The target is an acylphosphatase from Acidiplasma. The site lies mostly on its β-strands and takes in neighbouring loops, with aromatic and aliphatic side chains set among many charged ones.

Target sequence: MNCIHVIFYGNVQGIGFRAHIRARAISLGLYGWVKNLDDGSVESLICGDEDKIRELMKYAHKIPGAVIDRIVETPEKYDNINEFSIIH

Starting binder, a 126-residue nanobody: QVQLVESGGGPVEAGGSLRLSCAASGRTSSNYYMAWFRQAPGKEREFLSVLPEGVPYTSIADSVKGRFTMSRDPAKITVYLQMNGLKPEDTAVYYCAADDVLGPGSSRSEARYADWGQGTQVTVSS

Computed backbone of the complex, before any changes:
């Protein structure tokens, strides 16, 4: 399954960012996970249709309270992910 | 930064199983990716599997999918590679690798990883 690994840098923790990403990813039929990192950034793996991944990435900029300073994306490959989860 | 020690290699008959272990020490971040690679004689180092820190999902190479499974002890900084249905072509030195999730590049590329173990030999007899 084609995926992107994403790091969101900026003011992205403590504002419900992970919950917003998960809810929108599910509505778009995307799979993967989202996790807070120790440095204040948010890490995500987003798998599925490329057009829907791009919709999610656009949506991320619109999340209330979020200020995204930089995004790092890397192509990845994962199989057998059937959900979109928040990792604590 | 981190020290990695592989164990569990050795001789095994074709069709057999082995479980490799990689113990990590000296880690200063909870944001580590740990991976397994192997290198057969005269060949380039080949990606096998990777497990992001705190995540229950692994990425695994097509060449070993269905036979090899990577896992982690939830209470330890130790990862495992369960190898079933071993074939003579699986004969190689098996390496554990690790790096910070914040580093650049694909988790499937050996160039991504800064920390490597010494390797453990697996020899599959026909």
């Amino acid at each position: 399954m084609n995926c992107i690994h994403v790091i969101f840098y900026g003011n992205v923790q403590g504002i419900g960012f992970r919950a917003h990403i998960r809810a929108r990813a599910i509505s778009l039929g995307l799979y993967g996970w989202v996790k807070n990192l120790d440095d204040g950034s948010v890490e995500s793996l987003i798998c599925g249709d490329e057009d829907k991944i791009r919709e999610l990435m656009k949506y991320a900029h619109k999340i209330p309270g979020a200020v995204i300073d930089r995004i790092v994306e890397t192509p990845e490959k994962y199989d057998n992910i059937n959900e979109f989860s928040i990792i604590h | 930064q981190v020290q990695l020690v592989e164990s569990g290699g050795g001789p095994v008959e074709a069709g057999g199983s082995l479980r490799l272990s990689c113990a990590a020490s000296g880690r200063t971040s909870s944001n580590y990716y740990m991976a397994w690679f192997r290198q057969a004689p005269g060949k380039e180092r080949e990606f096998l599997s990777v497990l992001p820190e705190g995540v229950p999902y692994t990425s695994i190479a097509d060449s070993v999918k269905g036979r090899f499974t990577m896992s982690r002890d939830p209470a330890k900084i130790t990862v495992y590679l369960q190898m079933n249905g071993l074939k003579p072509e699986d004969t190689a030195v098996y390496y554990c690798a690790a790096d910070d999730v914040l580093g650049p590049g694909s988790s499937r590329s050996e160039a991504r990883y800064a920390d490597w173990g010494q390797g453990t030999q697996v020899t599959v007899s026909s």

Numbering is sequential along each chain, with no antibody scheme. Every structure and every gain, loss or tie below was computed rather than measured.

At the start, the binder's CDR2 lay against the target's W33, Y78, I81 and I87. CDR1 reached target H5, L37, D38 and E43, while CDR3 reached I7, L37 and E76. Framework D62 and K65 formed salt bridges with target K77 and D79. Each step changed a binder residue in the reference, meaning the best design so far.

For P52→I in CDR2, predicted binding was much higher. Both residues packed against target W33, and isoleucine's branched hydrocarbon side chain may have fitted the indole better. Binder Y33 lost its hydrogen bond to target E43, and the binder's E53 backbone lost one to K35, so those bonds appeared dispensable. This variant became the reference.

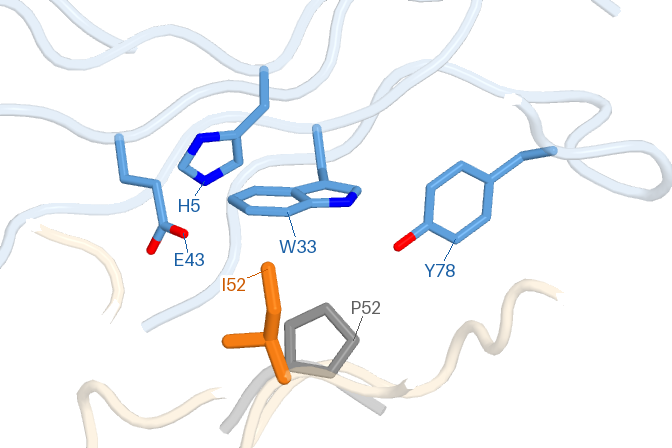
P52→I near target H5, W33, E43 and Y78, with the old side chain gray, the new one orange and target residues blue. Dashes in these pictures mark polar contacts in a single prediction; the text counts only contacts that most of the models share.

The model suggested that I52→W greatly hindered recognition. Isoleucine had rested on target W33, whereas the tryptophan variant could not be placed reliably. A double ring was probably too bulky here.

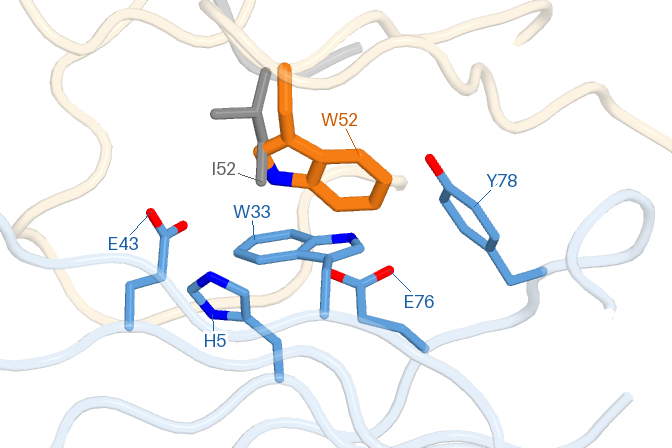
I52→W with target H5, W33, E43, E76 and Y78.

Variant V101→Y, in CDR3, had far lower predicted affinity than the reference. Valine had by now settled against target E43, but tyrosine found no lasting contact. The hydrogen bonds from binder Y33 to target E43 and from binder E53 to target K35 returned, without making up the loss.

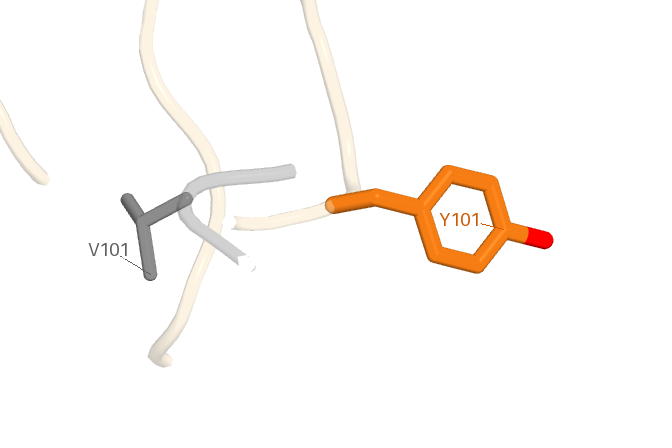
V101→Y, with the old binder laid onto the new pose and no target residue close enough to draw.

With R108→S in CDR3, computed binding fell sharply. In the reference, arginine hydrogen-bonded to the backbone of target K77. Serine was presumably too short to do the same, and the model gave no dependable complex.

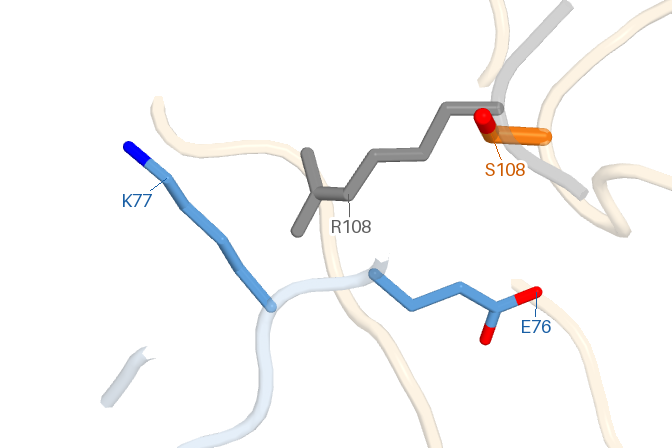
R108→S beside target E76 and K77.

Modelling indicated that T58→S in CDR2 severely impaired recognition. Threonine only grazed target Y78, yet removing its methyl group left the binding mode uncertain. So slight a contact does not explain the result, though the β-branched side chain may have supported the local backbone.

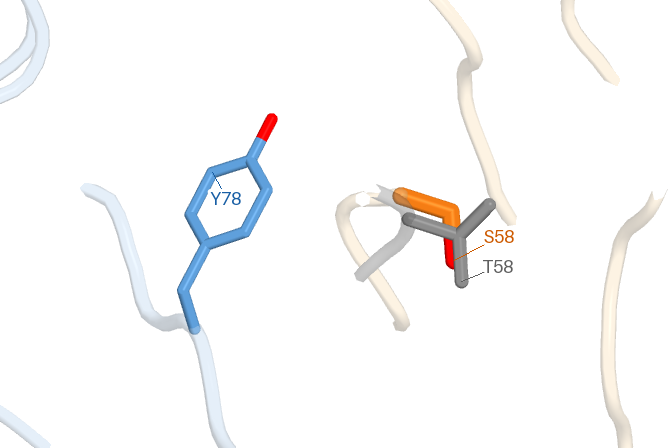
T58→S beside target Y78.

The S59→V variant, also in CDR2, fell far below the reference in predicted affinity. Serine hydrogen-bonded to the backbone of target K77 and sat against Y78. Valine adds bulk and has no hydroxyl, which may be why no convincing arrangement emerged.

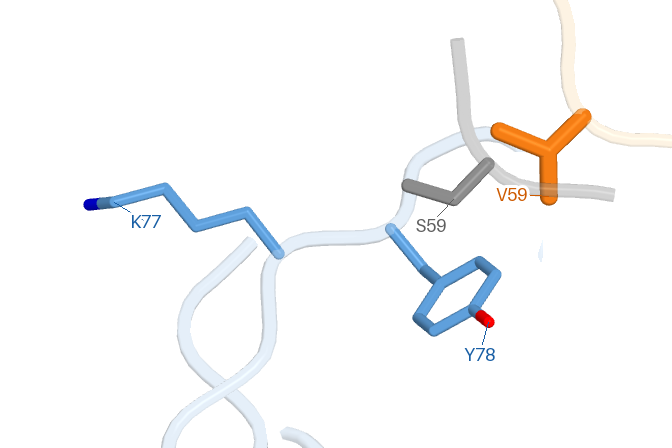
S59→V with target K77 and Y78.

For V55→E in CDR2, expected binding was much weaker. Valine had nestled against target W33 and I87, while the glutamate variant had no well-defined position on the target. Putting a carboxylate against those nonpolar groups would likely cost hydration with little in return.

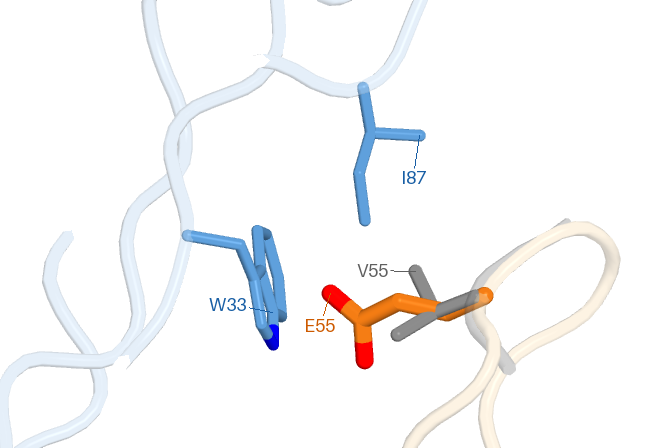
V55→E near target W33 and I87, with the variant laid onto the earlier design's pose.

The model suggested that I52→L strongly hindered recognition. Leucine still packed on target W33, so the contacts alone do not explain the drop. Since isoleucine had outperformed proline, tryptophan and now its own isomer, exact shape seemed to matter more than hydrophobicity.

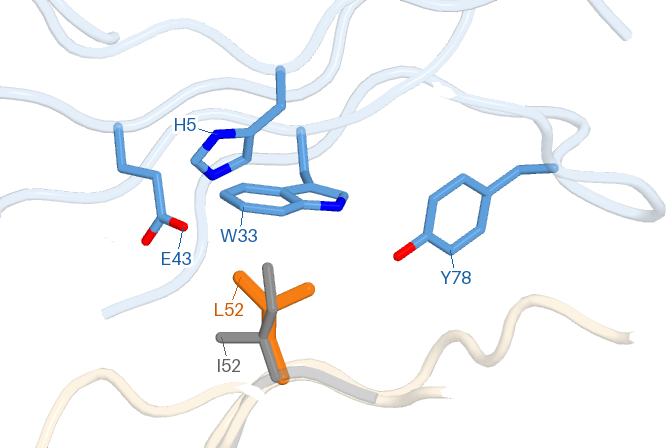
I52→L with target H5, W33, E43 and Y78.

Variant S106→D, in CDR3, had a predicted affinity far below that of the reference. Serine lightly brushed target T74, P75 and E76, and with aspartate the complex became uncertain. The larger side chain may have crowded this stretch, perhaps with added repulsion from E76.

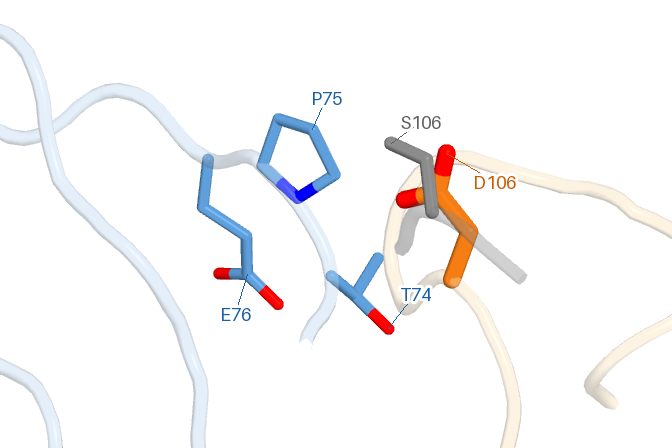
S106→D alongside target T74, P75 and E76.

With T58→W, computed binding was much lower. The large ring turned threonine's marginal contact with target Y78 into a complex the model could not settle on. Both a smaller and a larger residue had now fared badly, hinting at a structural role for threonine.

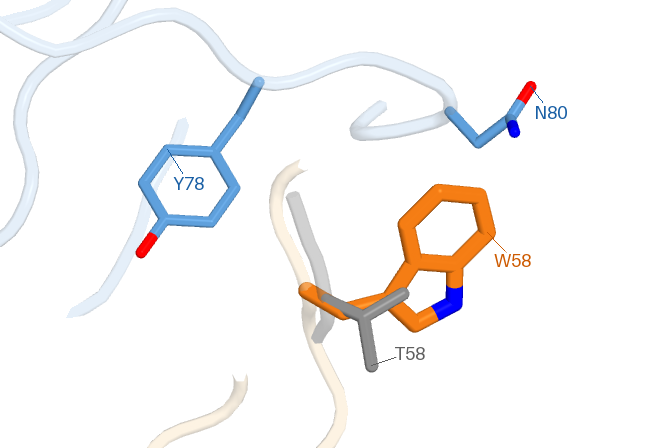
T58→W near target Y78 and N80.

Recognition was predicted to suffer badly from R108→Y. No reliable placement was found to replace the one in which arginine bonded to the target's K77 backbone. Tyrosine can donate a hydrogen bond, but it lacks arginine's flexibility and positive charge.

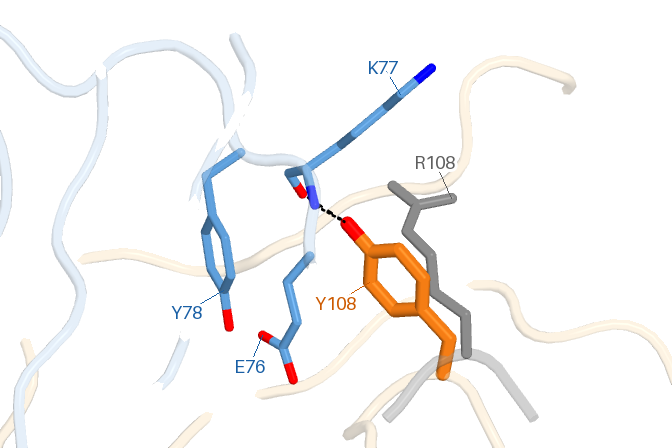
R108→Y with target E76, K77 and Y78.

The R108→G variant showed far lower modelled affinity than the reference. Glycine removed the side chain that reached target K77, and the binding mode was again unresolved. Together, the replacements suggested a need for arginine's long reach and guanidinium group, whose charge may also suit nearby target E76.

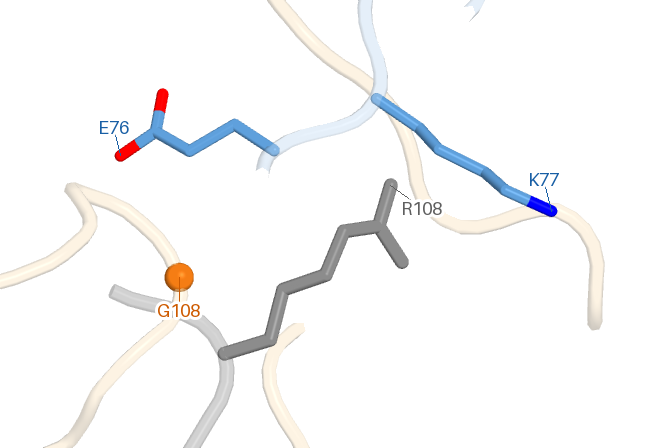
R108→G beside target E76 and K77.

For S107→H in CDR3, predicted binding dropped steeply. Serine had hydrogen-bonded to target E76 through both backbone and side chain. Histidine kept the backbone bond and packed on target H5 and E76, but lost the side-chain bond.

Elsewhere, binder S106 gained a bond to target E76, the binder's E53 backbone regained its bond to target K35, and binder D62 no longer sat near the like-charged target D79. These apparent gains did not compensate, suggesting that a small hydroxyl suited position 107.

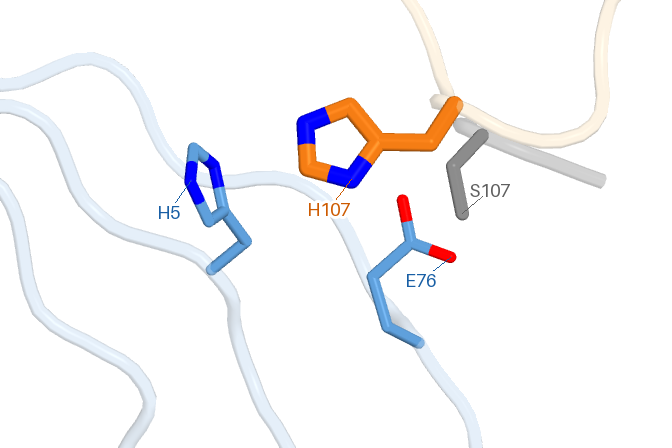
S107→H with target H5 and E76.

The model suggested that Y33→F in CDR1 left recognition about the same. Without the hydroxyl, the hydrogen bond to target H5 dwindled to a faint contact, and binder I52 stopped packing on target W33. Meanwhile binder Y32 bonded to target K35 and E43 and packed against E43, possibly offsetting the losses. The reference kept Y33.

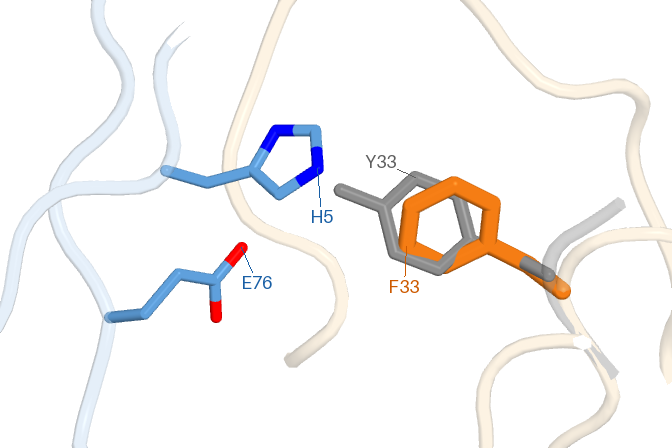
Y33→F near target H5 and E76.

Variant G105→Q, in CDR3, was similar to the reference in predicted affinity. Both residues just skimmed target T74, so there seemed to be room for a side chain but little for this one to engage. The change was not kept.

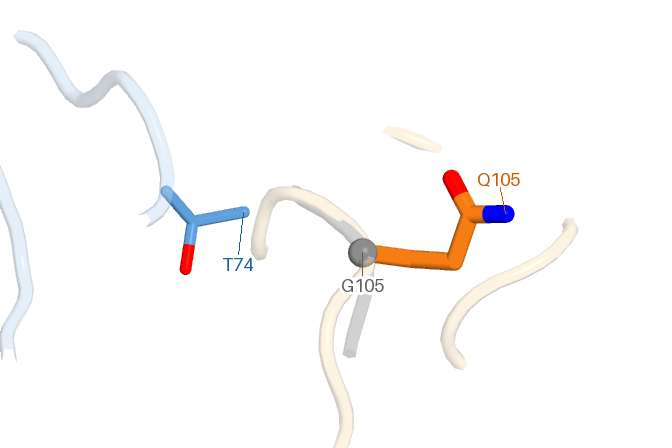
G105→Q beside target T74.

With S30→A in CDR1, expected binding was much lower. Serine, hydrogen-bonded to target D38 at the start, only lightly touched it in this reference, and alanine held no consistent contact. Binder Y32 again engaged target K35 and E43, without rescuing the variant. The hydroxyl may have helped position CDR1, though such a faint contact hardly accounts for the size of the drop.

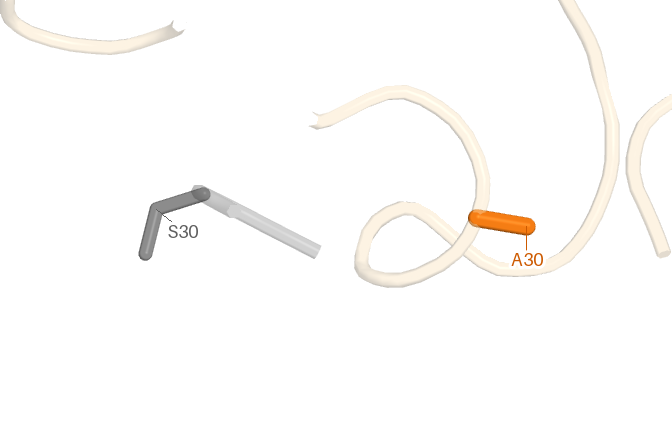
S30→A, with the old binder laid onto the new pose and no target residue near enough to draw.

Modelling indicated that S106→L greatly hindered recognition. Serine's glancing contacts with target T74, P75 and E76 gave way to an ill-defined complex. Leucine is uncharged yet fared badly like aspartate, pointing to limited room or a need for serine itself, beyond any charge effect.

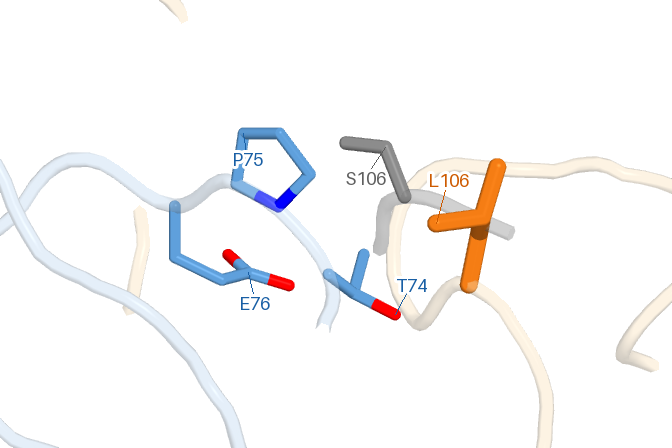
S106→L alongside target T74, P75 and E76.

The L102→Y variant, in CDR3, had higher predicted affinity than the reference. Leucine had packed on target I7, whereas tyrosine lay against L37 and D39. An aromatic ring with a polar tip plausibly suited this boundary between a nonpolar strand residue and an acidic loop. This variant became the reference.

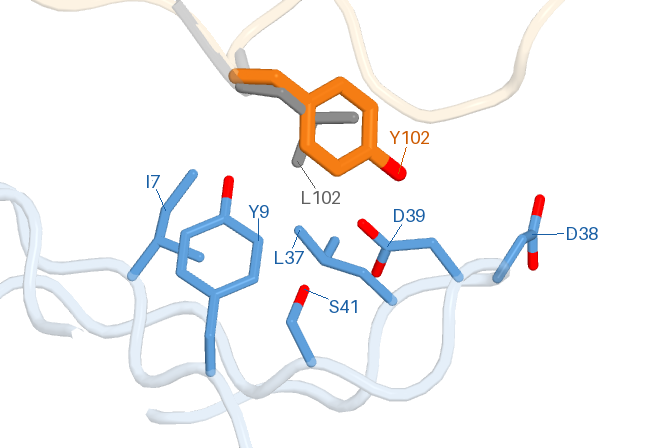
L102→Y with target I7, Y9, L37, D38, D39 and S41.

For Y57→G in CDR2, computed binding was far weaker. Tyrosine had packed against target W33, Y78 and I81 and hydrogen-bonded to E83, while glycine made only fleeting contact with Y78, D79 and I81. Binder T58 gained a backbone-to-backbone bond with target D79, but binder S107 lost its backbone bond to target E76. Losing the ring probably hollowed out the main hydrophobic contact, and Y57 was retained.

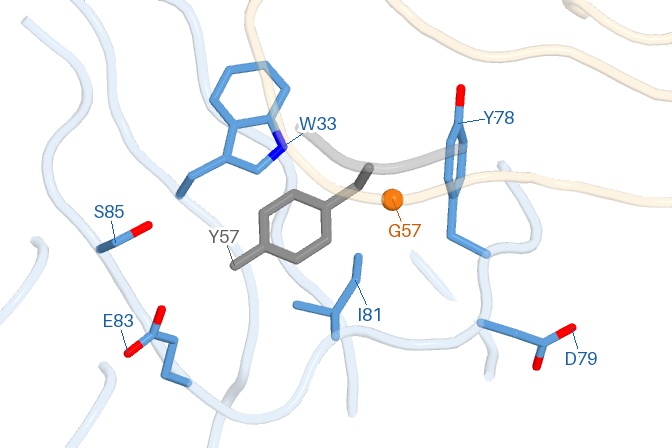
Y57→G with target W33, Y78, D79, I81, E83 and S85.

The best design overall carried P52→I/L102→Y. It was predicted to bind far better than the start, with a confidently modelled interface.

Final sequence: QVQLVESGGGPVEAGGSLRLSCAASGRTSSNYYMAWFRQAPGKEREFLSVLIEGVPYTSIADSVKGRFTMSRDPAKITVYLQMNGLKPEDTAVYYCAADDVYGPGSSRSEARYADWGQGTQVTVSS

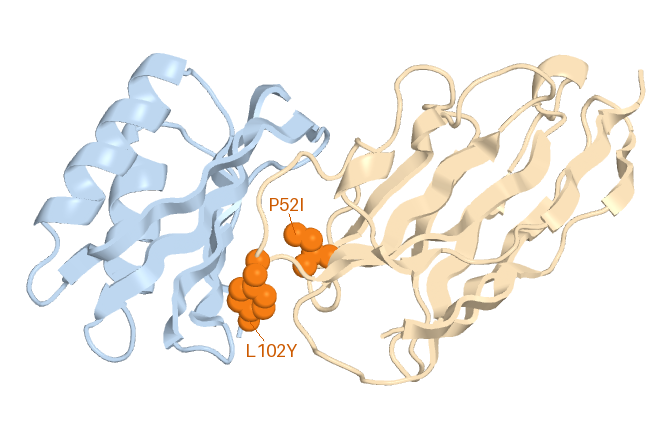
The final complex, with the target pale blue, the binder pale orange and side chains that differ from the start as orange spheres.

The predictions favored a closely fitted hydrophobic CDR2 over the target's W33, Y78, I81 and I87. That meant isoleucine at binder position 52, a small nonpolar residue such as valine at 55, and tyrosine at 57, with its hydroxyl reaching target E83. On the other side, they favored tyrosine at 102 against target L37 and D39.

Around this packing, the favored design used specific polar contacts. Binder S59 and R108 bonded to the target's K77 backbone, S107 to E76, and S30 and N31 to D38. The framework salt bridges from D62 and K65 persisted, though their importance was not tested.

The predictions argued against a negative charge at binder position 55, leucine or tryptophan at 52, and larger residues at 59, 101, 106 and 107. They also discouraged removing the Y57 ring or replacing R108, T58 or S30, even where the contact looked slight. Only F33 and Q105 were tolerated as neutral changes, and extra hydrogen bonds elsewhere were a poor guide to better predicted binding.